Designing a minibinder against a CBS domain protein

A phenylalanine sits on a loop of the target, offering its aromatic ring beside helices rich in isoleucine, leucine and valine. The target is a CBS domain-containing protein from unclassified Candidatus Melainabacteria, possibly one domain of it, and the binder is a helical minibinder of 77 residues. Every structure here is computed, and every effect on binding is a model's judgement of the interface rather than a measurement.

Target sequence: MIAKTKQFTVRDFMQRNVFTTEPNQTIFSVSVLMASKNIGAVPIVQEDGTFIGIITDRDIVIRCNALGKDPNRTKVCECLTANPTRTVPSHSITDAVKLMSDFGTRRLPVVENDKLIGIISIADIAKASAFCPNEKYPDETCILIDIAKELQKSSHLEHSCISCHL

Starting binder: SDEYYADAFIKALIDRKERAKYSAKELEKGMKAFLNSKKAQKKYKKDIEEFLKSKGVDMTAEEFIELLRLLYKVLSQ

Backbone model:
């Protein structure tokens, strides 16, 4: 009789449906994608799925806007962050969170054989079955998601009050 | 007290019925208090191990507590 144990790996909790862009798309087009999907970081893939890097709203500000470049003529490949911190599907959830902590990010691209296969976020990890009710009944409140919302709420309110007094 | 909140967090984590007794703010304070208290961590080691076993999770209590510490650090950024 073989005892089964549940492993908490990146593959188990990563999101597979990811909004991406391509190296030859314009900065304007990726900016529209960011706005319409309310996201600040977009993985860059070739047509065959090969992971190239990530373009962020900060990259656009620093490497396009600040240099006076035209977003309608500037390509994503000119402004991207190459070789960003990534994880692999076989990493443990703890390995992934350690990478997030070490590199100051809440999301990691998941790469296998140079292909982007998903993204794992701190929210995905907080939804891991050890911290949440049964996934089959998702209307139950997850303790770590509630804590995360509380931490974000307090930080947001503080910044709003300070900026109003400038 | 910090001990009250640390106890509340672990009770709410392990027992779904206990979760409803506390606000998200109380649970956040409890998570922080638990992670800063070696006494609370030792007190609940067996309960955490039983909880993880009941979920089929292959992780020691020490590994689980380190995961919680890293999660709190990232969520607090």

That phenylalanine is target Phe131. In the starting model, the binder's fourth helix lies against it and reaches target Val97, Ile122 and Arg106, while the first and second helices cover target Ile143 and Ile147. Each mutant is made from, and compared with, the best design so far, called the template. Substitutions are always in the binder, and target residues are marked as such.

Problem. Try glutamate in place of Ala24 and tyrosine in place of Gln77. Is the prediction a gain, a loss or a wash?

Solution. A large predicted loss. Ala24, in the second helix, rests against target Asp146, and the terminal Gln77 hydrogen-bonds through its backbone to target Arg106. The mutant has no reliable placement, so its contacts are unknown. Repulsion between glutamate and aspartate may contribute.

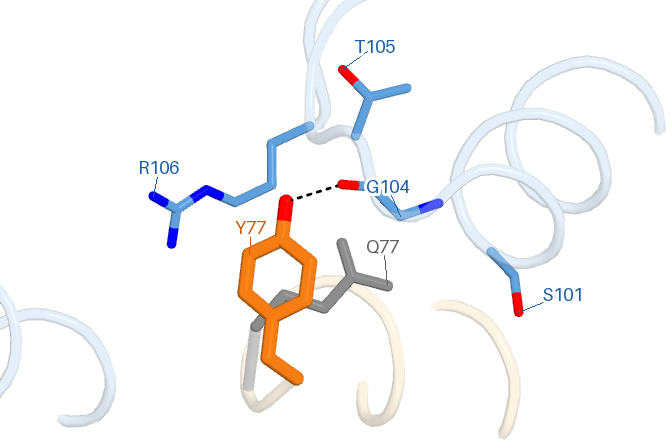
Tyrosine in place of Gln77 near target Ser101, Gly104, Thr105 and Arg106, with the old side chain gray, the new one orange and the target's residues blue. Here and below, any dashes link polar atoms that lie close in one sampled model; only those that persist from model to model count as bonds in the text.

Problem. Do tyrosine in place of Phe64, tryptophan in place of Leu67, glutamine in place of Lys73 and alanine in place of Val74 favour or disfavour binding?

Solution. They disfavour predicted binding. All lie in the fourth helix. Tyr64 still meets target Phe131, but Trp67 trades that ring and target Val97 for target Ile93, Ile125 and Leu144. Gln73 only grazes target Ser101, to which lysine was hydrogen-bonded. Ala74 keeps target Ile122 but gives up target Met100, Ser101 and Arg106. Elsewhere, Arg16 loses its salt bridge to target Glu140. The losses apparently outweigh the new packing.

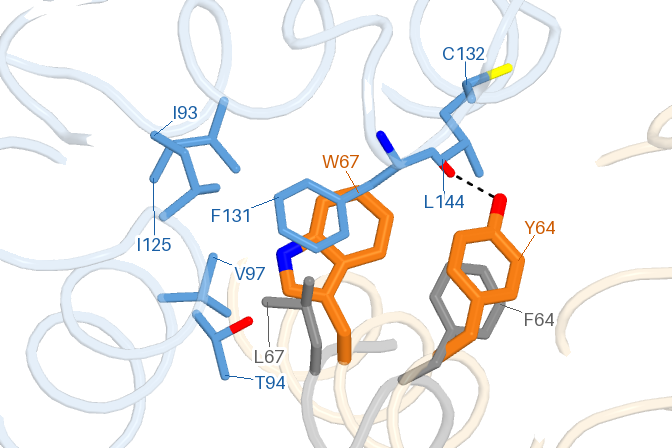
Tryptophan in place of Leu67 and tyrosine in place of Phe64, with target Ile93, Thr94, Val97, Ile125, Phe131 and Leu144.

Problem. How would you characterise binding with lysine in place of Arg19, glutamate in place of Lys25, leucine in place of Met31 and isoleucine in place of Leu75?

Solution. Predicted binding is severely impaired, and the model cannot settle on a complex. In the template, the loop residue Arg19 hydrogen-bonds to the backbone of target Thr141, Lys25 touches target Glu150, Met31 covers target Leu144 and Ile147, and Leu75 meets target Ile122 and Ala148. The charge reversal beside Glu150 is one suspect among several.

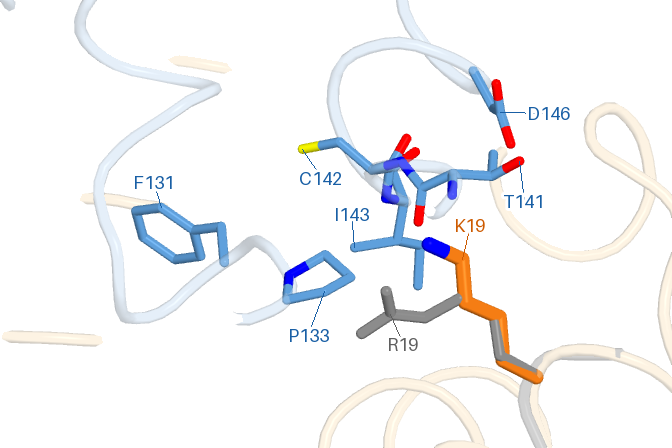
Lysine in place of Arg19, overlaid on the template's pose, near target Thr141, Ile143 and Asp146.

Problem. Gain, loss or wash for isoleucine in place of Phe9 and arginine in place of Leu71?

Solution. A large computed loss. Phe9, in the first helix, covers target Ile143 and Ile147, while Leu71 sits among target Val97, Ile122 and Phe131. No dependable complex emerges. Burying a charge in such oily surroundings is probably costly, although losing the ring at position 9 could also matter.

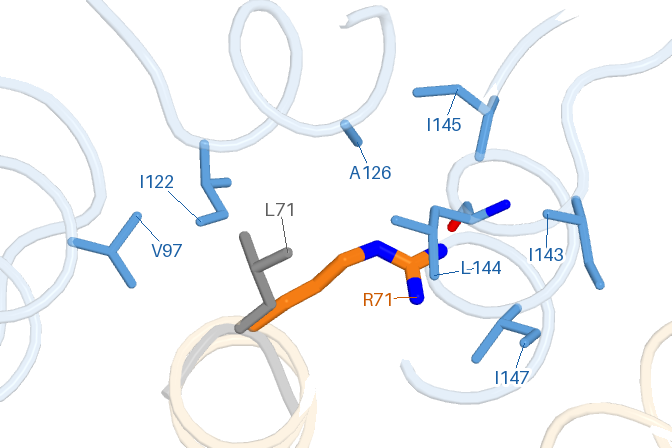
Arginine in place of Leu71, overlaid on the template's pose, among target Val97, Ile122, Ala126 and Leu144.

Problem. Is binding favoured or disfavoured by methionine in place of Arg16 and tyrosine in place of Val74?

Solution. It is strongly disfavoured in the prediction, and the binder's position becomes uncertain. Methionine cannot reproduce the salt bridge from Arg16 to target Glu140. Val74 nestles among target Met100, Ser101, Arg106 and Ile122, where a tyrosine ring may not fit.

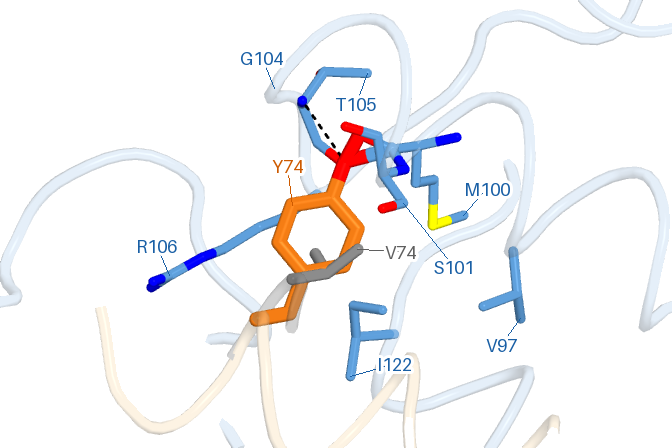
Tyrosine in place of Val74, with target Val97, Met100, Ser101, Arg106 and Ile122.

Problem. What is the binding outcome of isoleucine in place of Arg19, histidine in place of Lys25 and glutamate in place of Val74?

Solution. Binding is predicted to be badly impaired, with no trustworthy arrangement to inspect. Isoleucine lacks the donor that Arg19 offers target Thr141, and histidine weakens the positive charge beside target Glu150. Despite the nearby target Arg106, Glu74 would have to carry a charge in against target Met100 and Ile122, which is probably unfavourable.

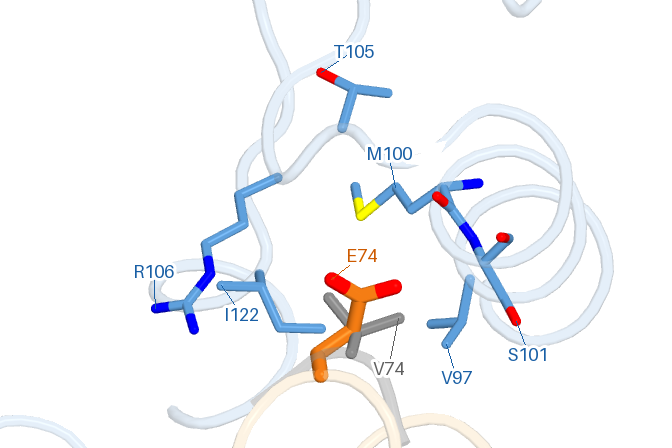
Glutamate in place of Val74, overlaid on the template's pose, beside target Met100, Ser101, Arg106 and Ile122.

Problem. Take lysine in place of Ala24, glutamine in place of Glu28 and valine in place of Leu67: gain, loss or wash?

Solution. A large predicted loss, without a credible docking. Lysine might seem to suit target Asp146, but any such benefit fails to rescue this mutant. Glu28 lies against target Ile147 and Leu151, and Leu67 against target Thr94, Val97 and Phe131. The shorter valine may fill that space poorly.

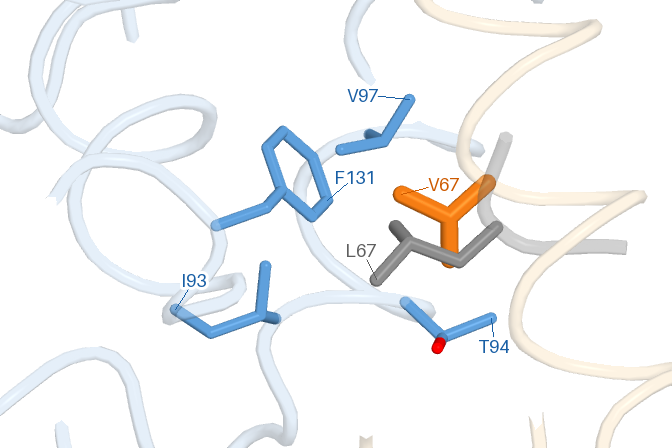
Valine in place of Leu67, with target Ile93, Thr94, Val97 and Phe131.

Problem. Do alanine in place of Leu13, leucine in place of Arg19, glutamate in place of Ala24 and phenylalanine in place of Tyr72 favour binding or disfavour it?

Solution. They heavily disfavour modelled binding, and the fit is unresolved. Leu13 and Arg19 both touch target Ile143, and alanine would cover less of it. Glu24 again brings an acid toward target Asp146. Phe72 retains the ring that meets target Leu151 and looks the mildest change, though it is not tested alone.

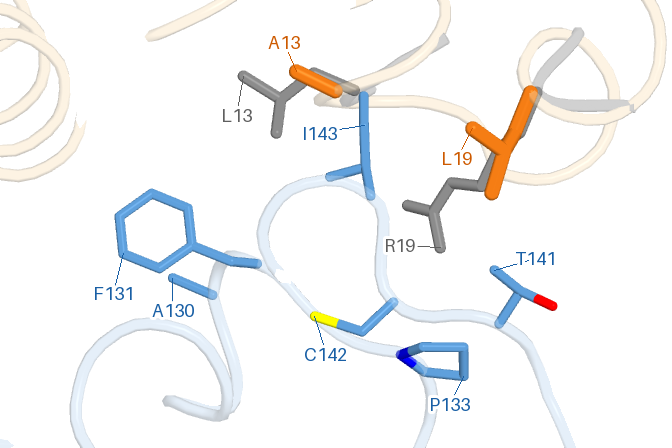
Leucine in place of Arg19 and alanine in place of Leu13, overlaid on the template's pose, near target Phe131, Thr141 and Ile143.

Problem. How is binding best described with tyrosine in place of Arg16 and methionine in place of Arg19?

Solution. It is greatly impaired in the model, which finds no convincing complex. These loop arginines reach target Glu140 and the backbone of target Thr141. Removing both positive charges may loosen the loop's hold on this acidic stretch.

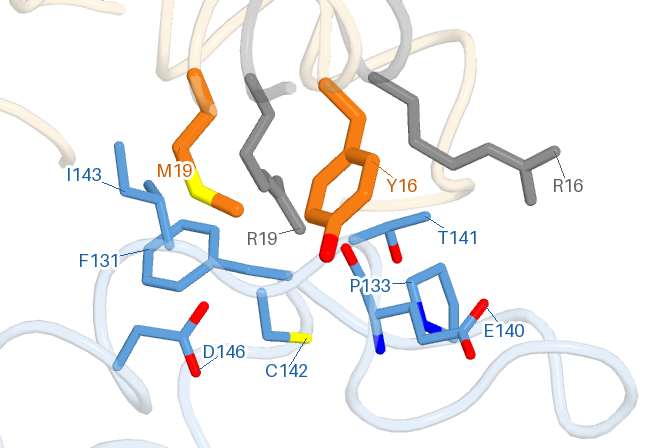
Tyrosine in place of Arg16 and methionine in place of Arg19, with target Glu140, Thr141, Ile143 and Asp146.

Problem. Is it a gain, a loss or a wash to put arginine in place of Glu28, threonine in place of Leu70 and glutamine in place of Lys73?

Solution. A large computed loss, with the docking left in doubt. Arginine brings a long charged chain toward target Ile147 and Leu151. Threonine offers less hydrophobic surface than Leu70 does to target Val97 and Lys98, and glutamine puts the hydrogen bond to target Ser101 at risk. Any of these could contribute.

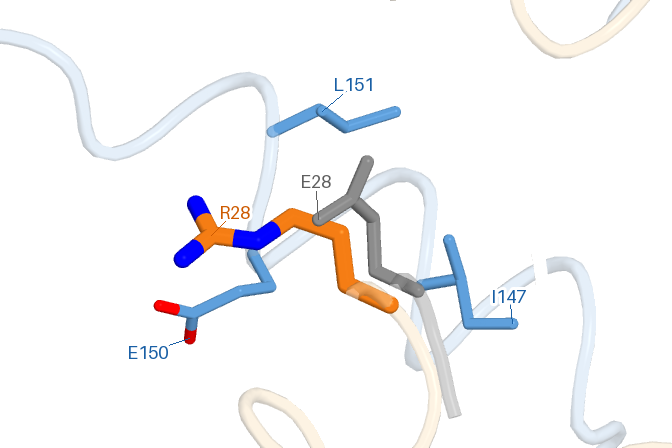
Arginine in place of Glu28, beside target Ile147, Glu150 and Leu151.

Problem. Would methionine in place of Leu13, leucine in place of Ala24, tyrosine in place of Leu71 and alanine in place of Leu75 favour or disfavour binding?

Solution. Neither: predicted binding is about the same, and the template stays. Met13 shifts from target Ile143 to target Phe131, and Leu24 adds target Glu150 to its contacts. Tyr71 leaves target Val97 and Phe131 but reaches target Ile125, Ala126, Leu144 and Ala148, hydrogen-bonding to the backbone of Leu144. Ala75 loses target Ile122 while keeping its backbone bond to target Arg106. The larger residue at 71 may compensate for the smaller one a helical turn away.

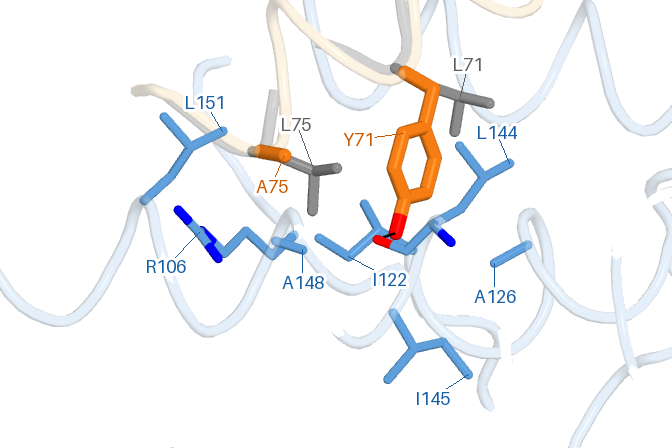
Tyrosine in place of Leu71 and alanine in place of Leu75, with target Arg106, Ile122, Ala126, Leu144 and Ala148.

Problem. How would you characterise binding with aspartate in place of Ala24 and isoleucine in place of Leu68?

Solution. It is predicted to be severely impaired, and no firm placement is found. Once more an acid faces target Asp146, consistent with repulsion. Isoleucine also branches closer to the backbone than Leu68, which could disturb the fit against target Phe131.

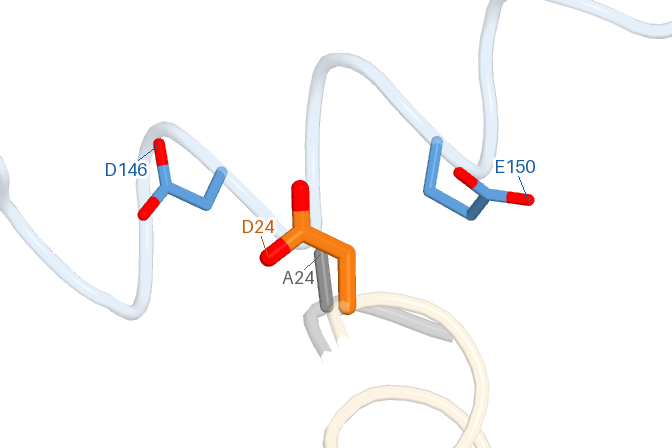
Aspartate in place of Ala24, near target Asp146 and Glu150.

Problem. Gain, loss or wash for alanine in place of Val74 and valine in place of Leu75?

Solution. A large predicted loss, leaving the complex ill defined. Both template residues touch target Ile122 and bond through their backbones to target Arg106. Since alanine at 75 was tolerated in another combination, the trouble may be the shrinking of Val74, or of both together.

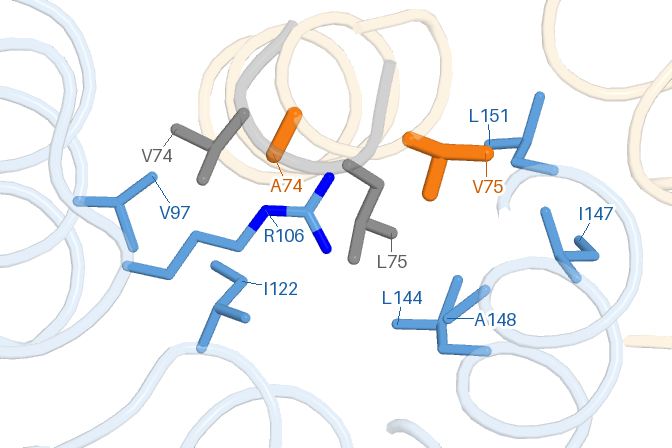
Alanine in place of Val74 and valine in place of Leu75, overlaid on the template's pose, near target Arg106, Ile122, Ala148 and Leu151.

Problem. Is binding favoured or disfavoured by tyrosine in place of Glu18 and isoleucine in place of Val57?

Solution. It is favoured in the prediction, and this mutant becomes the template. Both positions lie in loops. Neither residue at 18 makes lasting contact with the target, and Ile57 meets target Phe8 just as valine did. Arg19 actually lets go of target Thr141 and Ile143, and Leu67 of target Val97. Isoleucine may fit the ring better, but the contacts do not explain the gain.

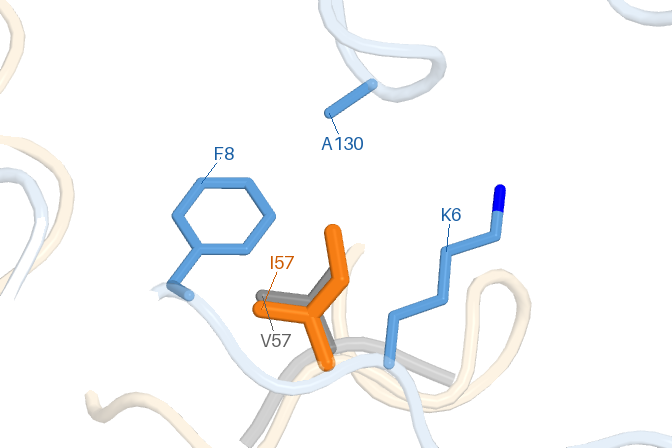
Isoleucine in place of Val57, with target Lys6, Phe8 and Ala130.

Problem. What is the binding outcome of glutamate in place of Arg16, alanine in place of Glu28, tyrosine in place of Phe51 and lysine in place of Ser76?

Solution. Predicted binding improves, and all four substitutions are carried forward. Glu16 gives up target Tyr137 and the salt bridge to target Glu140, so that bridge is dispensable here. Ala28 touches only target Glu150, and removing an acid beside it may relieve repulsion. Tyr51, in the third helix, adds a hydrogen bond to the backbone of target Ala130. Lys76 lies against target Leu151, which serine scarcely reached. The credit cannot be divided among them.

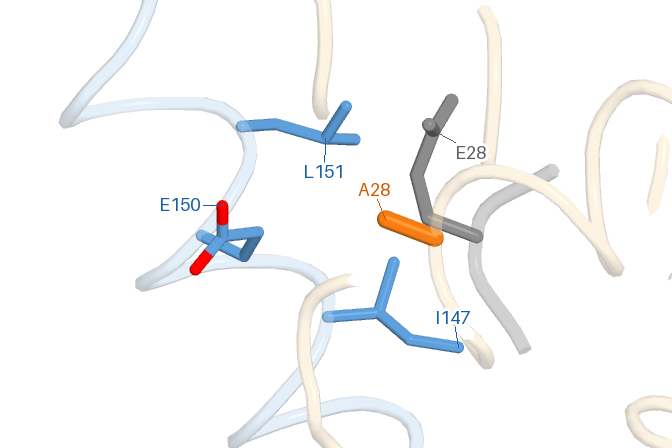
Alanine in place of Glu28, beside target Ile147, Glu150 and Leu151.

Problem. Consider alanine in place of Lys25, leucine in place of Lys55 and tryptophan in place of Val74. Gain, loss or wash?

Solution. A large computed loss, with no reliable complex. The mutant removes the positive charge beside target Glu150 and the group with which Lys55 hydrogen-bonds to the backbone of target Pro133. Tryptophan is probably too bulky for the space among target Met100, Ser101 and Ile122.

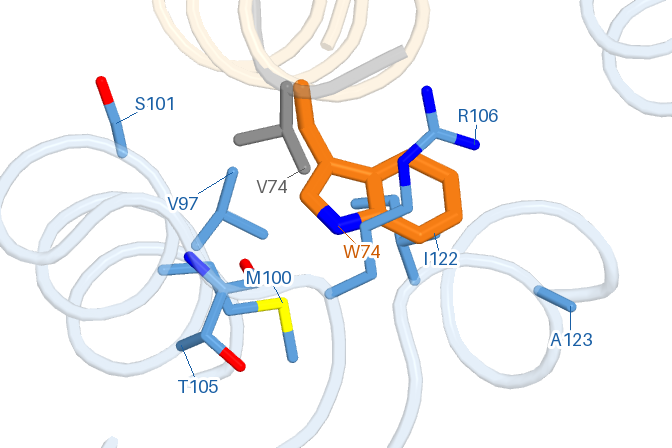
Tryptophan in place of Val74, overlaid on the template's pose, among target Val97, Met100, Ser101 and Ile122.

Problem. Do phenylalanine in place of Ala24, isoleucine in place of Val74, alanine in place of Leu75 and phenylalanine in place of Lys76 favour or disfavour binding?

Solution. They strongly disfavour predicted binding, and the binder's placement is uncertain. New rings would face target Asp146 and Leu151, while Ala75 offers less to target Ile122, this time with no larger residue at 71. Even isoleucine at 74 appears in a losing mutant, suggesting a tight fit there without proving it.

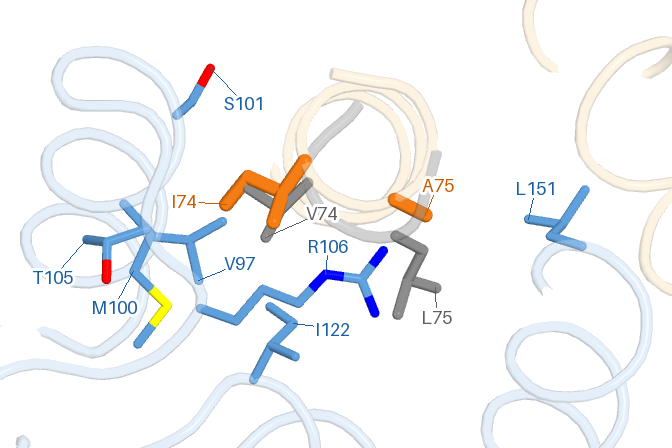
Isoleucine in place of Val74 and alanine in place of Leu75, overlaid on the template's pose, near target Met100, Arg106, Ile122 and Leu151.

Problem. How would you characterise binding with phenylalanine in place of Asp15, tyrosine in place of Phe64 and isoleucine in place of Leu75?

Solution. Predicted binding is greatly improved, and the mutant becomes the template. Position 15, in a loop, has no steady contact before or after. Tyr64 exchanges packing against target Phe131 for a hydrogen bond to the backbone of target Ser129, while Tyr51 now meets the ring. Ile75 leaves target Ile122, keeps target Arg106 and Ala148, and gains target Leu151 and Gln152. Tyr64 and Ile75 each appeared earlier in losing mutants, so their value probably depends on the accompanying residues.

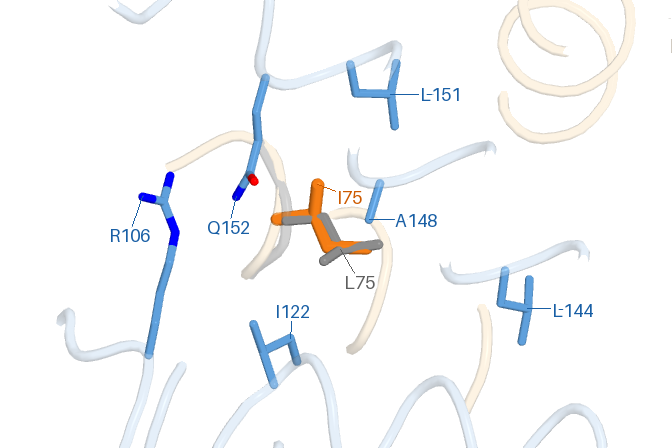
Isoleucine in place of Leu75, with target Arg106, Ile122, Ala148, Leu151 and Gln152.

This last mutant is the best design overall, with a confidently modelled interface and predicted binding far better than at the start. It carries Phe15, Glu16, Tyr18, Ala28, Tyr51, Ile57, Tyr64, Ile75 and Lys76.

Final binder: SDEYYADAFIKALIFEKYRAKYSAKELAKGMKAFLNSKKAQKKYKKDIEEYLKSKGIDMTAEEYIELLRLLYKVIKQ

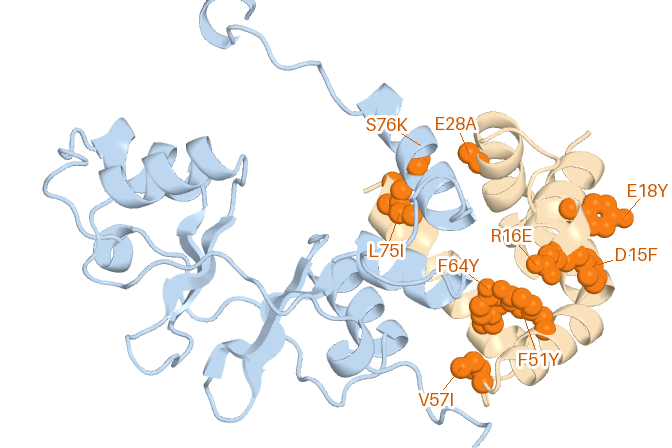
The whole final complex, with the target pale blue, the binder pale orange and the side chains that differ from the start as orange spheres.

What does this target want? No substitution was tried alone, so the lessons are inferences. The predictions favour a hydrophobic face on the binder's fourth helix: leucines at 67, 68, 70 and 71 against target Ile93, Val97, Ile122 and Leu144, valine at 74 beside target Met100, and isoleucine at 75 toward target Leu151. Binder Phe9, Leu13, Leu27 and Met31 extend this cover over target Ile143, Leu144 and Ile147, while binder Tyr51, Leu52, Lys55 and Ile57 surround target Phe131.

Around this core, the predictions favour hydrogen bonds from binder Tyr64 to the backbone of target Ser129, from binder Lys73 to target Ser101, and from the binder's terminal backbone to target Arg106. Near target Glu150, they favour lysine at 25 and alanine at 28. They weigh against acids at 24, a charge at 71, and replacing binder Arg19 or Val74, since every mutant that changed either is predicted to bind worse.